Substitutions in a nanobody against a DUF2922 protein

The target was a DUF2922 domain-containing protein from Lactobacillales, and the sequence used may represent just one domain of it. The binder was a nanobody of 125 residues. All structures and binding outcomes described here were computed, and none was measured.

Target sequence: MKLTNNQIFAVNGVLSELVNEKLTGSFKFKLFKTKAELERAIEIVQKALEGVVDEEEVTEIAEQTQDLNIELLTEAELEPLPLSMAQLVLLQAIIKEGDK

Starting nanobody sequence: QVQLVESGGGSVQAGGSLRLSCAASGNIDIIIIMGWFRQGPGKEREGVASIITFGGKTYYTDSVKGRFTISQDNAKNTIYLQMNSLKPEDTAMYFCAGSHVFGLFRLRSSTPAYWGRGTQVTVSS

Predicted complex (target, then binder):
């Protein structure tokens, strides 16, 4: 799937907050794999920003996309979690919803 | 899970200088942008300056360019705001912010962020 670099950082931030929750079953393993893909993508952005001196280049890089091999999260998997609405909005890019 | 603690506020006469510090702790690896906001008496909260934690790029609101400098410690857990040529109009509660969203770099106030409790800066004429 394609995510913007801004989305990659936003999703990674929310998932890092969830790592301290006691998760059970296959969902914990799914989040571990998802975090690994996001961290790989984050390293690419960090390297791309090395030596950047122009503020507009930062914005351009943040809007560029990367391909990630991640499995979408389901509403059923998320329902038992104590997520805020703000966290759900940030996760929305990787949530599987009906035919959306 | 991210805590931000400001320090260095106080009172100073116009033309003077102050240096604010913001120490970050907790799950700070996710923080890509840090910055300073301020809220003066009877005013809306406004952005002041921001810095990208990796690479050190900075952004400033126009009213502080040339007077204020944002910087970070090489340890990357602390940012500073050096405030020179202070004016009574700079009187405000100064808040540290940190975000995992790039929107904070341009000081967009709607950007999801972690906030400190603030430190008061008072500039007397």

Residues are numbered sequentially along each chain, without an antibody numbering scheme, and belong to the nanobody unless marked as the target's. The site was mostly helical. It included the target's N6, F9, A10, G13 and E17, its Q46 and L49, a loop at V52 to D54, the following helix with E55, V58 and A62, and the more distant L90. All three of the nanobody's binding loops, CDR1, CDR2 and CDR3, reached this surface. Each mutant was made from the best design so far, called the parent, and compared with it.

The first mutant carried G55N in CDR2, and its predicted recognition of the target was better than the parent's. Glycine had made no steady contact, whereas asparagine brushed the target's L49. A side chain here may have filled a little empty space, although so light a touch explains little. G55N was carried forward.

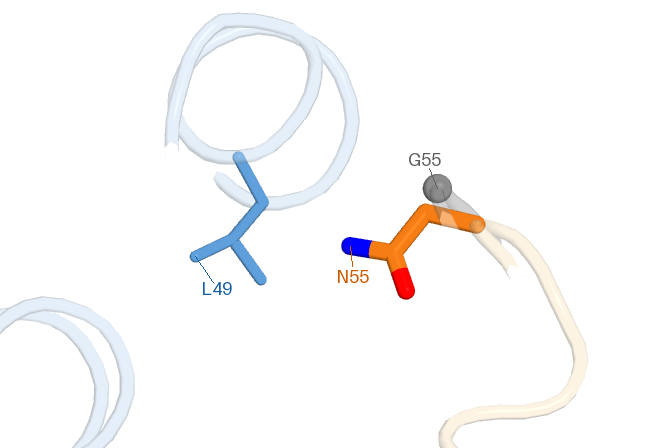
G55N beside target L49, with the old residue in gray, the new one in orange and target residues in blue. Here and below, any dashes link polar atoms that lie close in one sampled model; a bond that most other predictions lack is treated as absent in the text.

With V101T and L104P in CDR3, interaction with the target was predicted to be strongly disfavoured. In the parent, V101 lay against the target's L90 and L104 had no regular partner. The mutant could not be placed reliably. Threonine adds polarity and proline restricts the backbone, but their effects could not be separated. The parent was kept.

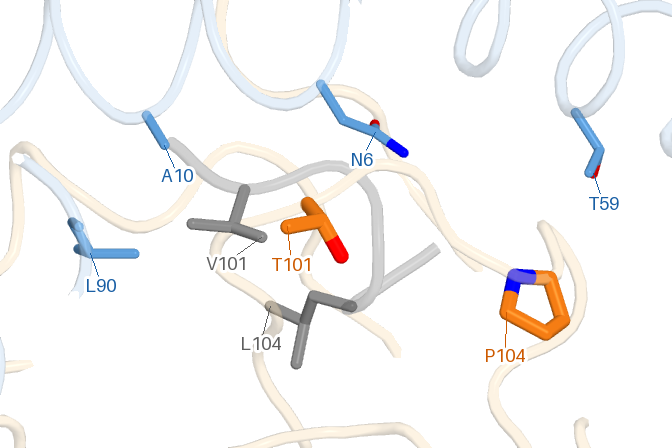
V101T and L104P with target N6, A10, T59 and L90.

Given N27Q and I30L in CDR1, the expected binding was greatly diminished. N27 had hydrogen-bonded to the backbone of target S16, and I30 had rested on target G13 and E17. No dependable pose emerged. Both substitutions conserve chemistry, so a change in reach or branching may have mattered. Neither was retained.

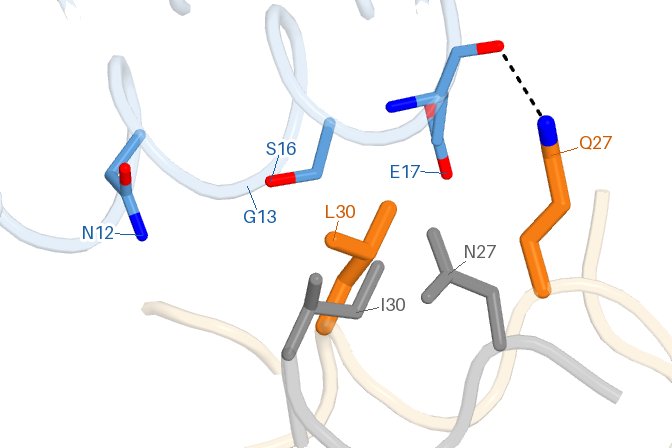
N27Q and I30L with target N12, G13, S16 and E17.

In the mutant with I32M in CDR1 and Y114N in CDR3, predicted recognition was far poorer than in the parent. I32 had leaned on the target's F9, and Y114 had hydrogen-bonded to the target's E17. The new complex was too uncertain to read, but methionine is more flexible than isoleucine, and asparagine may have been too short to reach the glutamate. The parent stood.

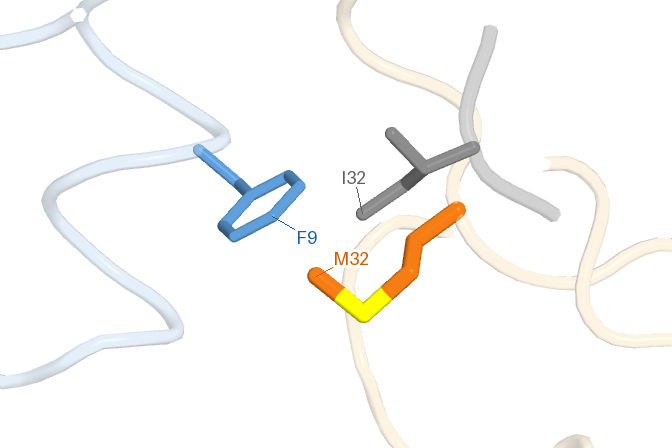
I32M beside target F9.

Under F54Y in CDR2 and F102V in CDR3, the modelled interaction was heavily disfavoured. F54 had covered the target's F9, Q46 and L49. F102 had sat among the target's N6, F9, L49, V58 and A62, with its backbone hydrogen-bonded to that N6. The mutant found no convincing pose. Adding a hydroxyl to one ring or removing the other could have upset this largely hydrophobic patch, and both substitutions were dropped.

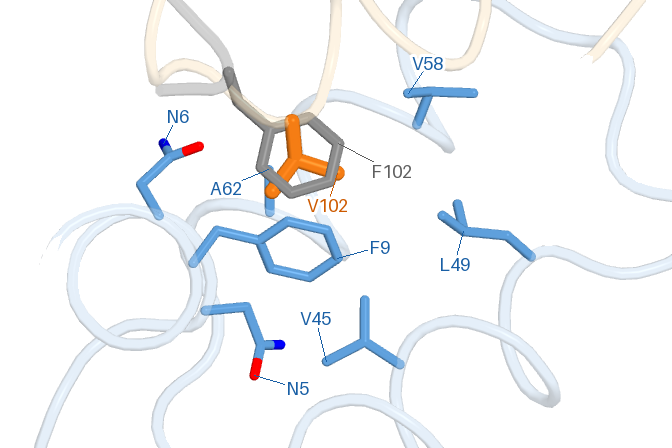
F102V with target N6, F9, L49, V58 and A62.

Given Y59N in CDR2 and P112F in CDR3, much weaker binding was expected. Y59 had lain along the target's E55 and P112 against the target's L90. With no trustworthy pose, the cause remained open: the pair removed a broad aromatic face at one position and replaced a compact, rigid residue with a bulky one at the other. The parent was unchanged.

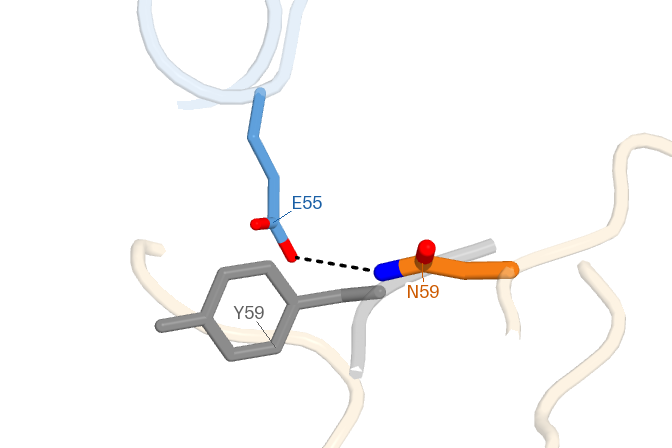
Y59N beside target E55.

With F54V in CDR2 and H100F in CDR3, predicted recognition improved over the parent. V54 kept the contact with target L49 but gave up target F9 and Q46. F100 retained histidine's contacts with target A10, G13 and L90 and extended to target V14 and E17. Alanine and glycine leave a shallow surface on a helix, which plausibly suited a flat, nonpolar ring. Neither substitution could be credited alone, and together they formed the new parent.

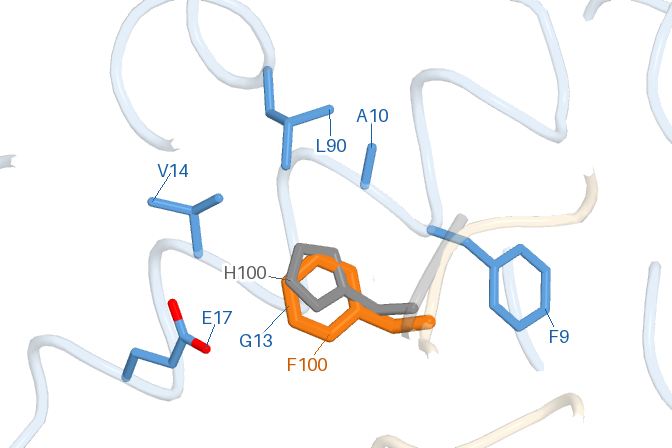
H100F with target A10, G13, V14, E17 and L90.

When V101T and F102V were combined in CDR3, interaction was predicted to be sharply disfavoured. V101 had touched the target's L90, and F102 had bridged the target's F9, L49 and V58. No reliable pose remained. Each substitution had already appeared in a poorly performing pair, so either could have been responsible. The parent was retained.

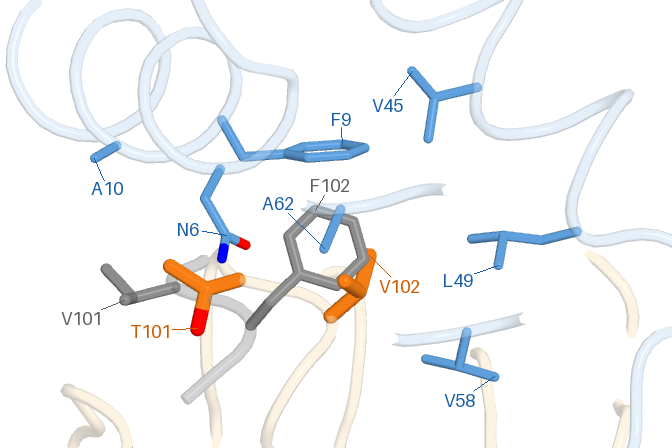
V101T and F102V with target N6, F9, A10, L49, V58 and A62.

Given I30V in CDR1 and L104P in CDR3, expected binding fell steeply. I30 had rested on the target's G13, while L104 again had no steady contact, and the mutant's placement was unresolved. Valine may have shortened the reach of CDR1, or proline may have distorted CDR3, since a residue need not touch the target to shape its loop. Both were discarded.

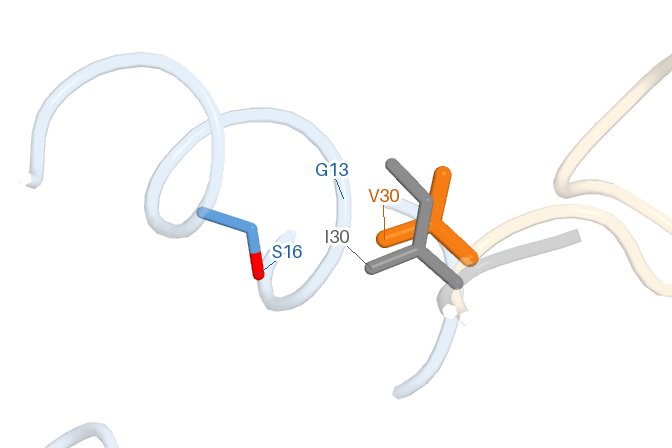
I30V with target G13 and S16.

In the mutant carrying F100Q and F105I in CDR3, predicted recognition was much poorer than in the parent. F100 had spread over the target's A10, G13, V14, E17 and L90, and F105 over the target's E55 and V58. The complex could not be modelled with confidence. Losing both rings probably removed too much packing surface, and the parent was kept.

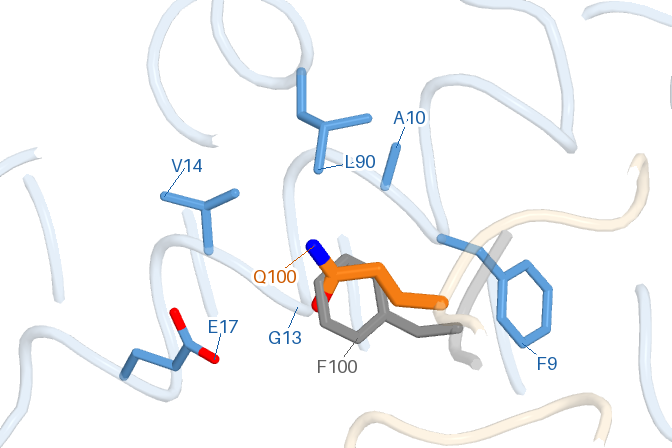
F100Q with target A10, G13, V14, E17 and L90.

Under K57L in CDR2 and V101T in CDR3, the modelled interaction was favoured. K57 had hydrogen-bonded to the backbone of target V53 and lain against target D54, whereas leucine made a nonpolar contact with target V53. At position 101, contact shifted from target L90 to target A10. The gain could not be assigned to either substitution, but threonine was evidently tolerated here, which cast more suspicion on its earlier partners, L104P and F102V. This mutant became the parent.

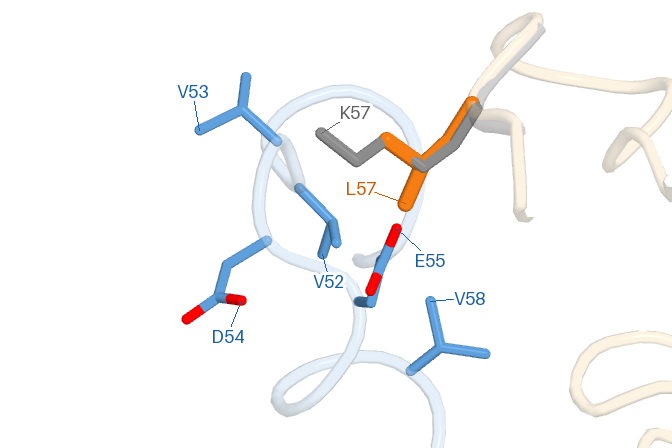
K57L with target V52, V53, D54, E55 and V58.

Given I52V in CDR2 and S99A in CDR3, improved binding was expected. The nanobody's V52 met the target's V58 just as isoleucine had, and neither serine nor alanine at 99 made steady contact. Elsewhere, F100 lost its contact with target E17. These contacts did not explain the improvement. Both substitutions were carried forward.

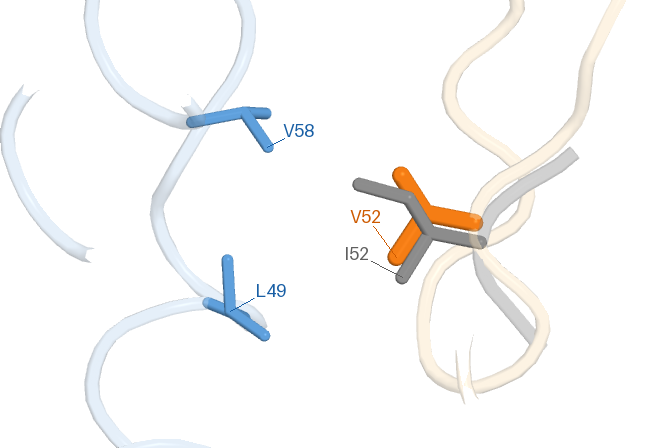
I52V with target L49 and V58.

With T101G and F105S in CDR3, predicted recognition was far below the parent's. G101 lost the contact with target A10 and only grazed target F9. S105 merely skimmed target E55 and T59, where phenylalanine had packed against target E55 and V58. The nanobody's V52 also left target V58. New contacts from N55 and L57 to the target's loop apparently could not make up for the lost packing, and the parent remained.

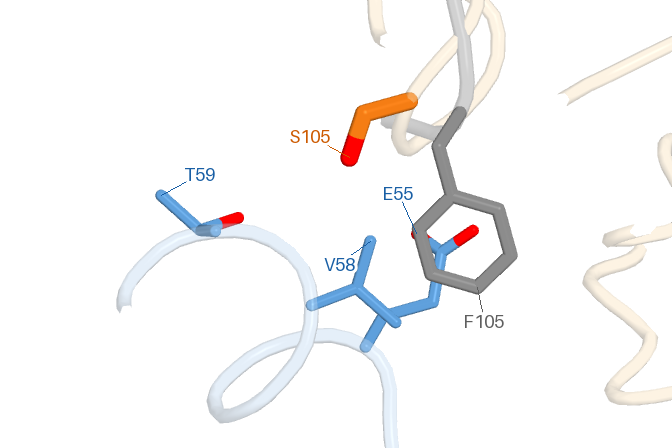
F105S with target E55, V58 and T59.

Under I30N in CDR1 and F105R in CDR3, interaction was predicted to be strongly disfavoured. N30 hydrogen-bonded to target N12 and S16, where isoleucine had made only light contact. R105 formed a salt bridge with target E55 and a hydrogen bond to target T59. However, both R105 and the nanobody's V52 were off target V58, and N55 no longer packed against target L49. Polar bonds must compete with water, and these may have been worth less than the packing lost. The pair was rejected.

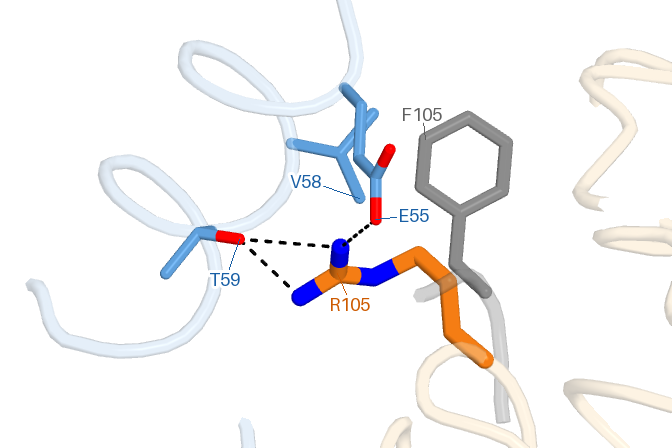
F105R with target E55, V58 and T59.

Given I30V in CDR1 and F102V in CDR3, expected binding was greatly reduced. No credible pose was obtained. In the parent, I30 only brushed the target's G13 and S16, while F102 was surrounded by target side chains, making F102V the likelier cause. The parent was kept.

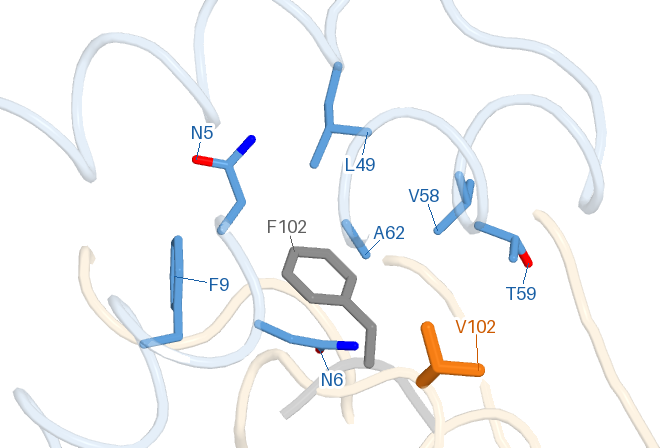
F102V with target N6, F9, L49, V58 and A62.

In the mutant with F102V alone, predicted recognition was far poorer than in the parent. Valine kept only the contact with target A62, losing target F9, L49 and V58 along with the packing and backbone hydrogen bond at target N6. F100 also left target L90 and met target F9. This isolated the cost of the substitution and suggested that the ring at 102 anchored CDR3. Phenylalanine stayed.

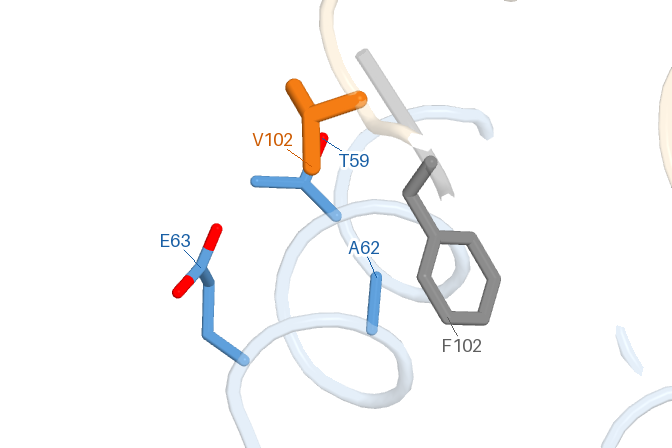
F102V with target T59, A62 and E63, with the old binder laid onto the new pose.

With F102Y and R106H in CDR3, the modelled interaction was heavily disfavoured. Y102 preserved the backbone hydrogen bond and most of the packing, though it no longer packed against target N6. H106 exchanged arginine's salt bridge with target E56 for a hydrogen bond to target T59. A hydroxyl in a hydrophobic patch, the lost charge pair, or both could account for the result. Neither substitution was adopted.

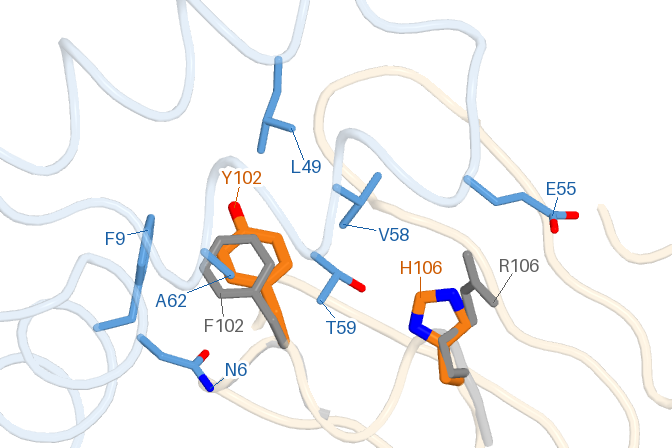
F102Y and R106H with target N6, F9, L49, E55, V58, T59 and A62.

Given F105T alone in CDR3, much diminished binding was expected. Threonine still touched the target's E55 and V58, and R106 gained a salt bridge with target E55. Yet the nanobody's V52 lost target V58, and N55 lost its packing on target L49. The large ring probably helped seat CDR2 as well as covering its own patch, consistent with the other replacements at 105. The parent was retained.

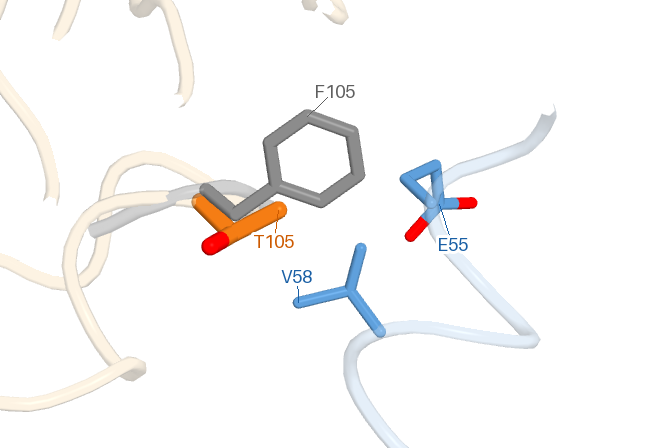
F105T with target E55 and V58.

In the mutant with I32Q in CDR1 and L104P in CDR3, predicted recognition was much worse than in the parent. Q32 still met the target's F9, and P104 grazed the target's E55. Some contacts appeared elsewhere, but the nanobody's V52, N55 and F102 lost their packing on target V58, L49 and N6, respectively. Proline may have reshaped the loop, although a polar amide against target F9 could also have been costly. Both were left out.

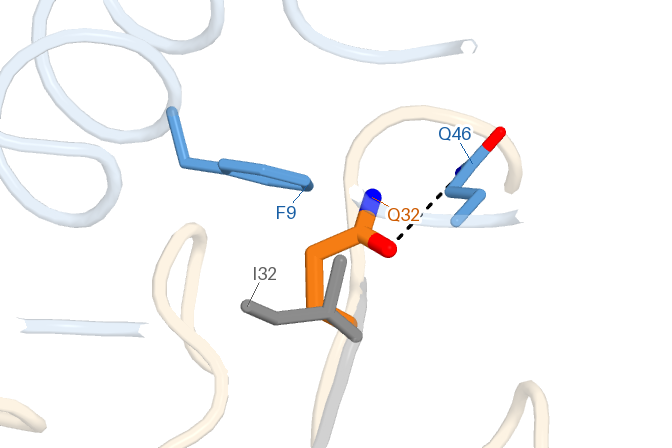
I32Q with target F9 and Q46.

The best design overall was the parent produced by I52V and S99A, which also carried F54V, G55N, K57L, H100F and V101T. Its predicted binding was far better than that of the starting nanobody, and its interface was modelled with confidence.

Best nanobody sequence: QVQLVESGGGSVQAGGSLRLSCAASGNIDIIIIMGWFRQGPGKEREGVASIVTVNGLTYYTDSVKGRFTISQDNAKNTIYLQMNSLKPEDTAMYFCAGAFTFGLFRLRSSTPAYWGRGTQVTVSS

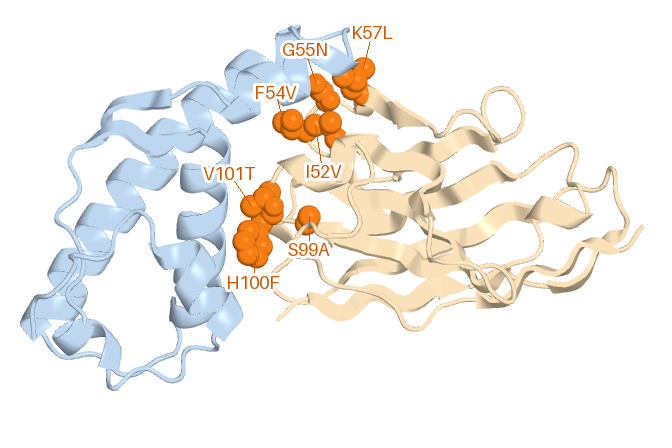
The whole final complex, with the target in pale blue, the nanobody in pale orange and the side chains that differ from the start as orange spheres.

The predictions favoured an interface built on phenylalanines in CDR3. The clearest cases were F102, among the target's N6, F9, L49, V58 and A62, and F105, over the target's E55 and V58, since shrinking either alone was very costly. F100 over the target's A10, G13 and L90 was also favoured, though only tested in pairs. In CDR2, the preferred design used valines at 52 and 54 against target V58 and L49, asparagine at 55 to hydrogen-bond to the backbone of target L49, and leucine at 57 against target V53.

Around this core, the best design kept I32 on target F9, Y59 on target E55, T101 on target A10 and P112 on target L90, with R106 and Y114 bonding to target E56 and E17. Their individual contributions were not isolated. The predictions argued against small or polar replacements for the CDR3 rings, against trading hydrophobic packing for extra polar bonds, and, less directly, against proline at 104.